# Substitutions in a minibinder against a Bacteroidota NUDIX hydrolase

A loop histidine, flanked by proline and leucine, marked the site on this Bacteroidota NUDIX hydrolase where a 72-residue helical minibinder was placed. All structures and effects described here were computed by a predictive model, not measured.

Target sequence: MEINRFTIRVYGLLINSSGEVLLSHEKMPHLHFTKFPGGGLEFGEGTRECLEREFMEETGLRVQVKEHLYTTDFFQPSAFNKGDQLMAIYYRVEPMDDCSQLSLEEREISVNGKIETLRFFWEKVNSFDINLLSFPIDKIVARKFLLGLED

Starting binder: QEKREELERELDIIASNGLPDPDSEDFKKFAEDLKENFTPEELASFMAEYAEKYDDEDTRRFLSFLLDFILR

A model of the two together, with the target as the first chain:
């Protein structure tokens, strides 16, 4: 297999004053997943700008990007997007808007011309169930920064 | 046709976030979604076509675990 491209994704851990972290749930026609909010880095922006843009686009919240938490330091190829190598970058974020402005209702979004649903929910950090997260990289971050566990 | 194309796109999206370890509960959840939405015949057809398209170790390993789970 020949790798010739990077996919760079940026994610944010947003914890509200009630000690709850924000998660997103996406439902596609056949598959669904839960992850930290964020998305792909675009040309012409830095990782902080990317995360601010993604949070505004997805949640409508302005956020301030705080400390860097984690960047993947192992090789992660994409099994279905041949030629791609994944790099994931995580920051802590703080809301600049009142979190009550965020709708928790499912809404339809258009992804590559197809309709999918997006829903946000708050999950208590002190009883966080790591199995809510669908992706192993998110689990690494949650273990270290939500559960306070060493890898 | 359309169902198969949708599945391929969905798998590409999931892969761009890092595929779960086949031994994990996360893999099991994705596999359960596939069993709920597709017949074994549909899945076998998709897997055969996908294996022909992508001949590498990661793809074979993923498809092997998926097949084992579906046949259980």
């Amino acid at each position: 297999m020949e790798i010739n491209r990077f996919t760079i994704r940026v994610y944010g851990l947003l914890i509200n004053s009630s000690g709850e972290v924000l998660l997103s749930h996406e439902k596609m026609p056949h598959l669904h997943f839960t992850k930290f909010p964020g998305g792909g880095l675009e040309f012409g922006e830095g990782t902080r700008e990317c995360l601010e843009r993604e949070f505004m686009e997805e949640t409508g919240l302005r956020v301030q990007v705080k400390e860097h938490l984690y960047t993947t330091d192992f090789f992660q190829p994409s099994a279905f997007n041949k030629g791609d190598q994944l790099m994931a970058i995580y920051y802590r974020v703080e809301p600049m808007d009142d979190c009550s402005q965020l709708s928790l209702e499912e809404r339809e979004i258009s992804v590559n011309g197809k309709i999918e649903t997006l829903r946000f929910f708050w999950e208590k950090v002190n009883s966080f169930d790591i199995n809510l997260l669908s992706f192993p990289i998110d689990k690494i971050v949650a273990r270290k920064f939500l559960l306070g566990l060493e890898d | 046709q359309e169902k198969r194309e949708e599945l391929e796109r969905e798998l590409d999206i999931i892969a761009s976030n890092g595929l779960p370890d086949p031994d994990s509960e996360d893999f099991k959840k994705f596999a359960e979604d596939l069993k709920e939405n597709f017949t074994p015949e549909e899945l076998a057809s998709f897997m055969a076509e996908y294996a022909e398209k992508y001949d590498d170790e990661d793809t074979r390993r993923f498809l092997s675990f998926l097949l084992d789970f579906i046949l259980r």

In the starting model, binder helices 1 and 2 met that histidine, target H30, and its nonpolar neighbor L31. They also reached target F33 and F135, while helices 1, 3 and 4 touched the loop carrying target F80 and K82. Each round made one substitution in the best design so far and was judged against that design.

## Round 1: Y54E

Binder Y54, in helix 3, lay against target K82 and was changed to glutamate. Predicted binding was weaker, and tyrosine was kept. The model could not place the variant reliably. Although glutamate can pair with lysine, the position may have needed a less polar side chain.

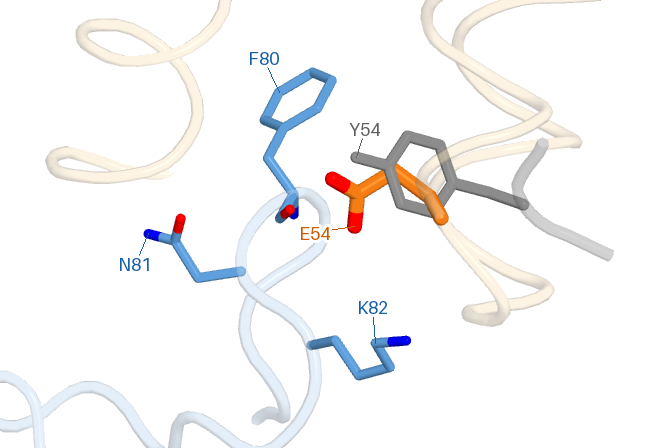
Y54E is shown with the old side chain in gray, the new one in orange, and target F80, N81 and K82 in blue. These views use one predicted model apiece and draw its polar contacts as dashes; the description keeps to bonds found in a majority of the models.

## Round 2: I14F

Phenylalanine replaced binder I14, a helix 1 residue in contact with target M28, L31 and F135. The variant scored far below the starting design and was dropped. Its placement was uncertain, but a rigid ring probably did not fit the space that isoleucine had filled.

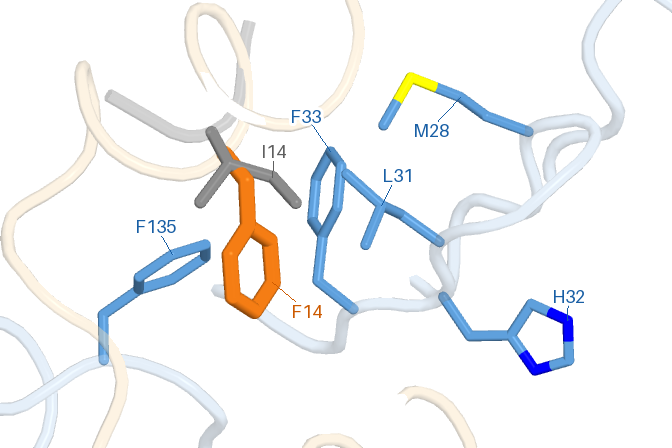
I14F is shown among target M28, L31, H32, F33 and F135.

## Round 3: D33S

In helix 2, binder D33 formed a hydrogen bond with target H32 before being changed to serine. Predicted binding was about the same, so aspartate stayed.

The binder shifted, and S33 touched and hydrogen-bonded to target H30. Binder R9 gained contact with target M28 and the backbone of binder A15 bonded to target Q76, while some packing on target P29 and F80 was lost. These changes may have offset one another.

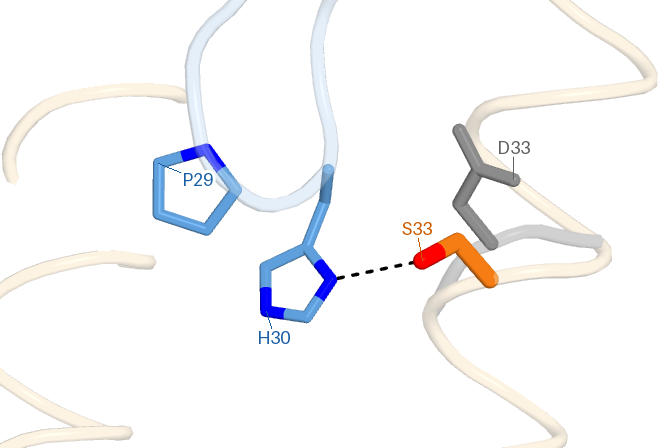
D33S is shown near target P29 and H30, with the old binder laid onto the new pose.

## Round 4: E10W

Binder E10, in helix 1, rested along target M28 through L31, hydrogen-bonding to the backbone of H30 and L31 and to the H30 side chain. Substituting tryptophan was predicted to impair binding severely, and glutamate was retained. No dependable pose emerged. A bulky indole cannot accept hydrogen bonds as a carboxylate does, which likely cost the binder its hold on this loop.

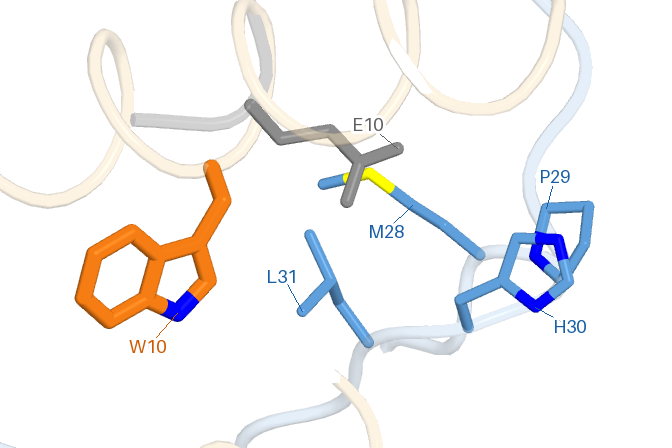
E10W is shown beside target M28, P29, H30 and L31.

## Round 5: L34I

Binder L34, which touched target L31 from helix 2, became isoleucine. By the model, this variant was less likely to bind, and it was set aside. With no reliable pose, the cause was unclear, although branching nearer the backbone may have disturbed the helix or its packing.

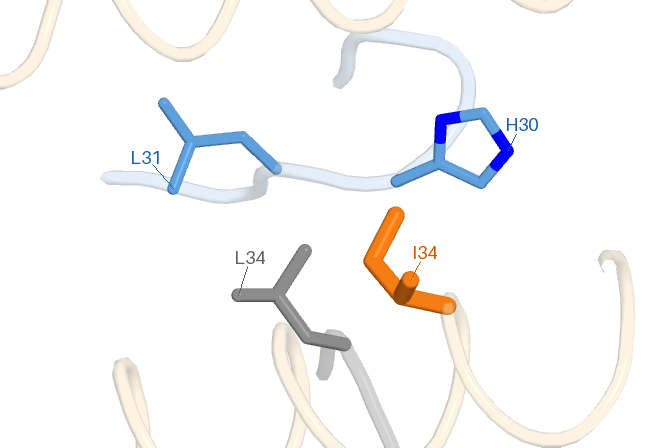
L34I is shown next to target H30 and L31.

## Round 6: I13Y

Tyrosine took the place of binder I13, which sat against target M28 and F33 from helix 1. The modelled interaction got weaker, so isoleucine remained. The complex could not be predicted with confidence. A larger ring with a polar hydroxyl may have suited this nonpolar patch poorly.

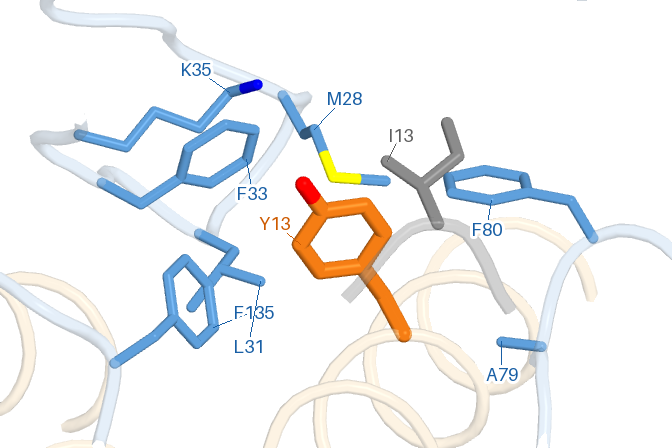
I13Y is shown with target M28, L31, F33, K35, A79, F80 and F135.

## Round 7: D26H

Binder D26, in helix 2, made a salt bridge with target K139 and was exchanged for histidine. Predicted binding was much weaker, and the substitution was rejected. The variant's position on the target was uncertain. Removing a negative charge opposite the lysine was a plausible cause.

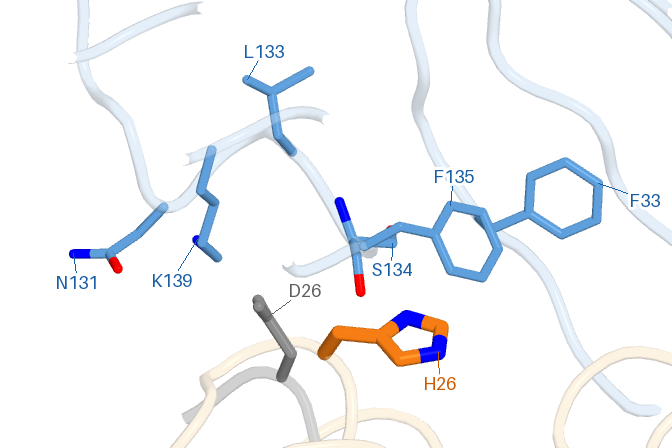
D26H is shown near target S134, F135 and K139, with the variant laid onto the earlier design's pose.

## Round 8: N37D

Binder N37, in helix 2, touched target H30 and hydrogen-bonded to its backbone. With aspartate there, the variant scored above the starting design and became the best design so far.

The pose shifted, and D37 bonded to the side chain of target H30 while still lying against it. Binder R9 met target M28, and binder D33 met target H30. Binder E10, F38 and F62 lost contact with target P29, H30 and F80, respectively. A carboxylate may have been a better partner for the histidine ring, although the wider rearrangement could also have contributed.

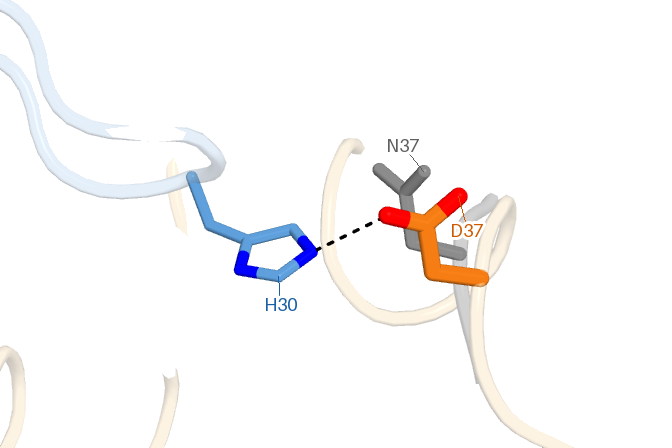
N37D is shown beside target H30, with the old binder laid onto the new pose.

## Round 9: P20M

Binder P20, in the loop after helix 1, only grazed target S134. Replacing it with methionine was predicted to improve binding, and the substitution was carried forward with N37D. M20 reached target L31 and F135, and binder F38 regained contact with target H30. The long, flexible side chain probably covered nonpolar surface beyond the reach of proline.

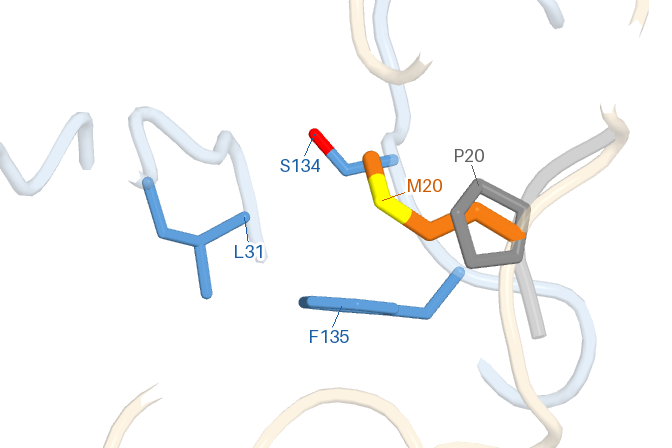
P20M is shown with target L31, S134 and F135.

## Round 10: L34N

Binder L34, by now resting against target H30, was changed to asparagine. The modelled interaction got much weaker, and leucine stayed. The model found no trustworthy arrangement for this variant. Together with L34I, the result suggested that both the shape and the nonpolar character of leucine mattered.

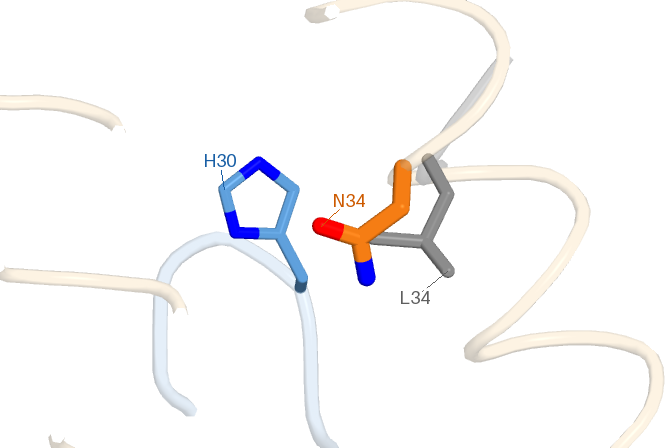
L34N is shown next to target H30.

## Round 11: M20H

Histidine was substituted for binder M20, the loop residue lying against target L31 and F135. The variant scored far below the best design so far and was discarded.

H20 made no consistent contact with the target. Among other changes along helix 1, binder I13 left target F33 for A79 and F80, and binder N17 lost a hydrogen bond to target K35. The more polar ring apparently could not reproduce the packing of methionine.

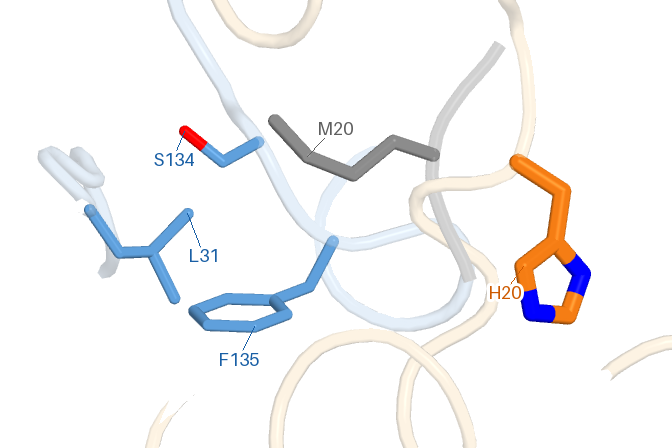
M20H is shown with target L31, S134 and F135.

## Round 12: E10D

Binder E10 still touched target M28, H30 and L31 and hydrogen-bonded to the latter pair when it was shortened to aspartate. By the model, the variant was far less likely to bind, so glutamate was kept. No pose could be assigned with confidence. Because the charge was unchanged, the position seemed to require the reach of glutamate as well as its carboxylate.

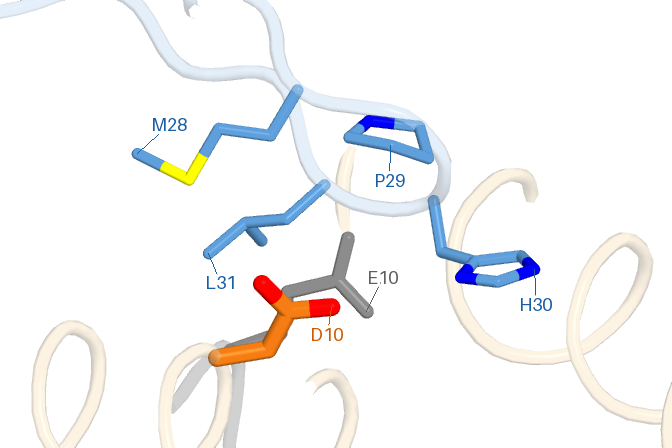
E10D is shown beside target M28, P29, H30 and L31.

## Round 13: Y54M

Binder Y54, which now only brushed target K82, was replaced with methionine. Predicted binding was stronger, and Y54M joined N37D and P20M.

M54 settled against target P77 and A79, while the backbone of binder S16 lost a hydrogen bond to target Q76. A flexible nonpolar chain probably matched these residues better than tyrosine did. That reading was consistent with the result for charged glutamate, although Y54E was tested before the pose shifted.

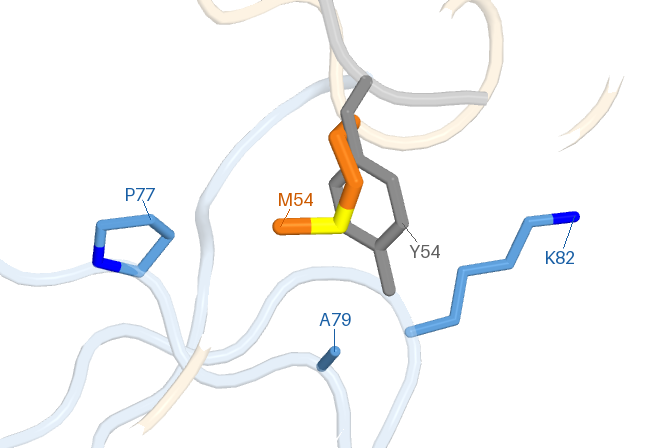
Y54M is shown with target P77, A79 and K82.

## Round 14: A15F

Binder A15, in helix 1, hydrogen-bonded to target Q76 through its backbone and was changed to phenylalanine. The modelled interaction got stronger, and the substitution was adopted.

F15 kept that bond and laid its ring along target P77, S78 and A79. Binder S16 gained packing and a hydrogen bond with target S78, and binder M54 reached target M1. Unlike binder position 14, this position apparently had room for a ring, which may also have helped seat the adjacent serine.

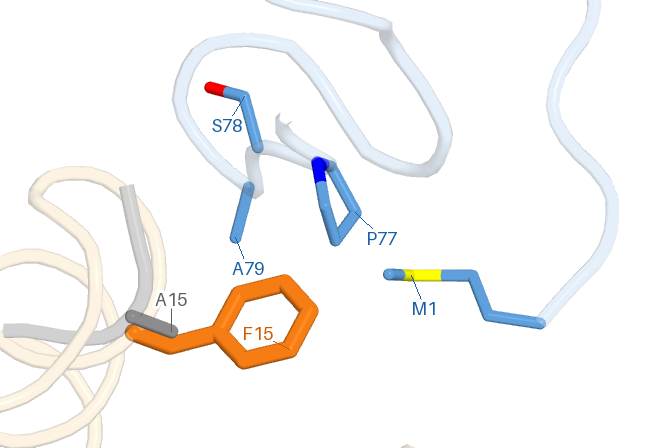
A15F is shown with target M1, P77, S78 and A79.

## Round 15: N17H

Histidine replaced binder N17, a helix 1 residue that touched target F135. The change was predicted to impair binding greatly and was not kept.

H17 still met target F135, and it added contact with target K35 and a hydrogen bond to target Y11. Binder M54 also gained target A79. However, binder I13 lost target F135, and binder F15 lost its bond to target Q76 and its packing on P77. Accommodating the ring seemed to cost more along the helix than it gained locally.

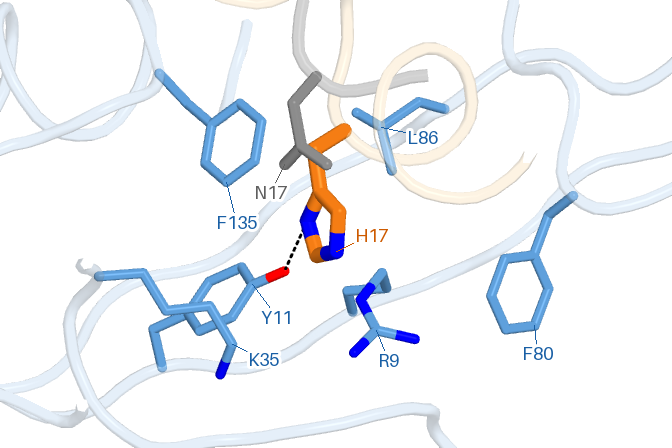
N17H is shown among target R9, Y11, K35, F80, L86 and F135.

## Round 16: S16A

Binder S16, in helix 1, touched target S78 and F80 and hydrogen-bonded to target S78 and the backbone of A79. With alanine in its place, the variant scored far below the best design so far, and serine was retained. A16 touched only target F80, and binder M54 moved from target M1 to A79. The missing hydroxyl had probably fastened helix 1 to this loop.

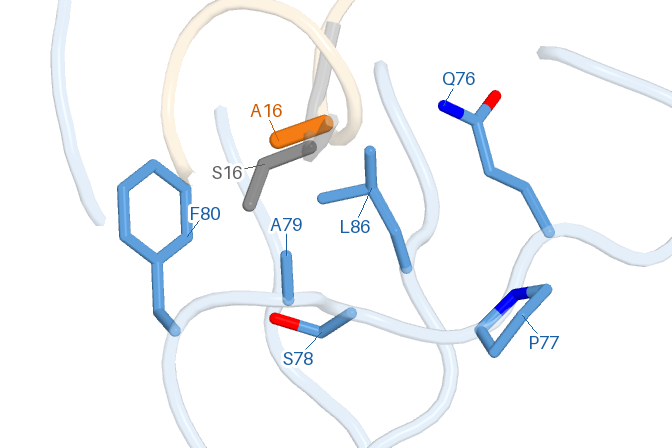
S16A is shown with target Q76, P77, S78, A79, F80 and L86.

## The design with A15F, P20M, N37D and Y54M

The overall best design came from round 14. Its predicted binding was far stronger than that of the starting design, and its interface was modelled with confidence.

Final binder: QEKREELERELDIIFSNGLMDPDSEDFKKFAEDLKEDFTPEELASFMAEYAEKMDDEDTRRFLSFLLDFILR

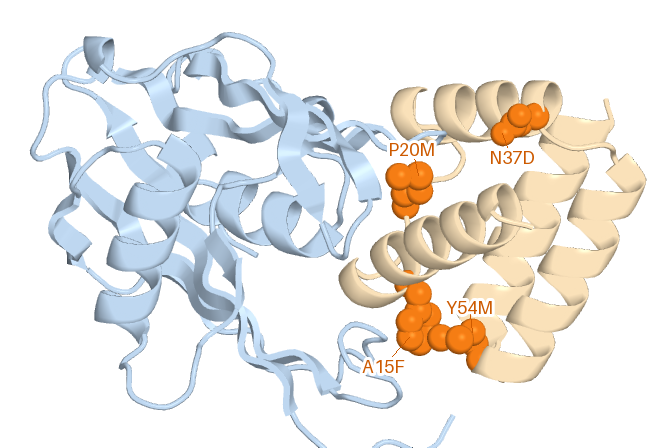
The whole final complex is shown with the target in pale blue, the binder in pale orange, and the side chains that differ from the start as orange spheres.

## What the predictions favored

Around target H30, the predictions favored carboxylates at binder positions 10 and 37. Glutamate at 10 reached both the loop backbone and the histidine ring, while aspartate at 37 bonded to the ring. Leucine at binder position 34 was preferred to isoleucine or asparagine. Aspartate was preferred to histidine at 26, where it ended up bonded to target S134.

The nonpolar surface of target M28, L31, F33 and F135 was best matched by nonaromatic, hydrophobic side chains: isoleucine at binder positions 13 and 14 and methionine at 20. Asparagine at 17 also lay against target F135. Along target Q76 to F80, the predictions favored phenylalanine at binder position 15 beside a hydrogen-bonding serine at 16, with methionine at 54 reaching target M1.

The substitutions to avoid, by the model, were the aromatic ones tried at binder positions 10, 13 and 14, histidine at 17, 20 or 26, glutamate at 54, a shorter acid at 10 and removal of the hydroxyl at 16. New nonpolar side chains were favored where the old ones had made little or no contact with the target, at binder positions 15, 20 and 54.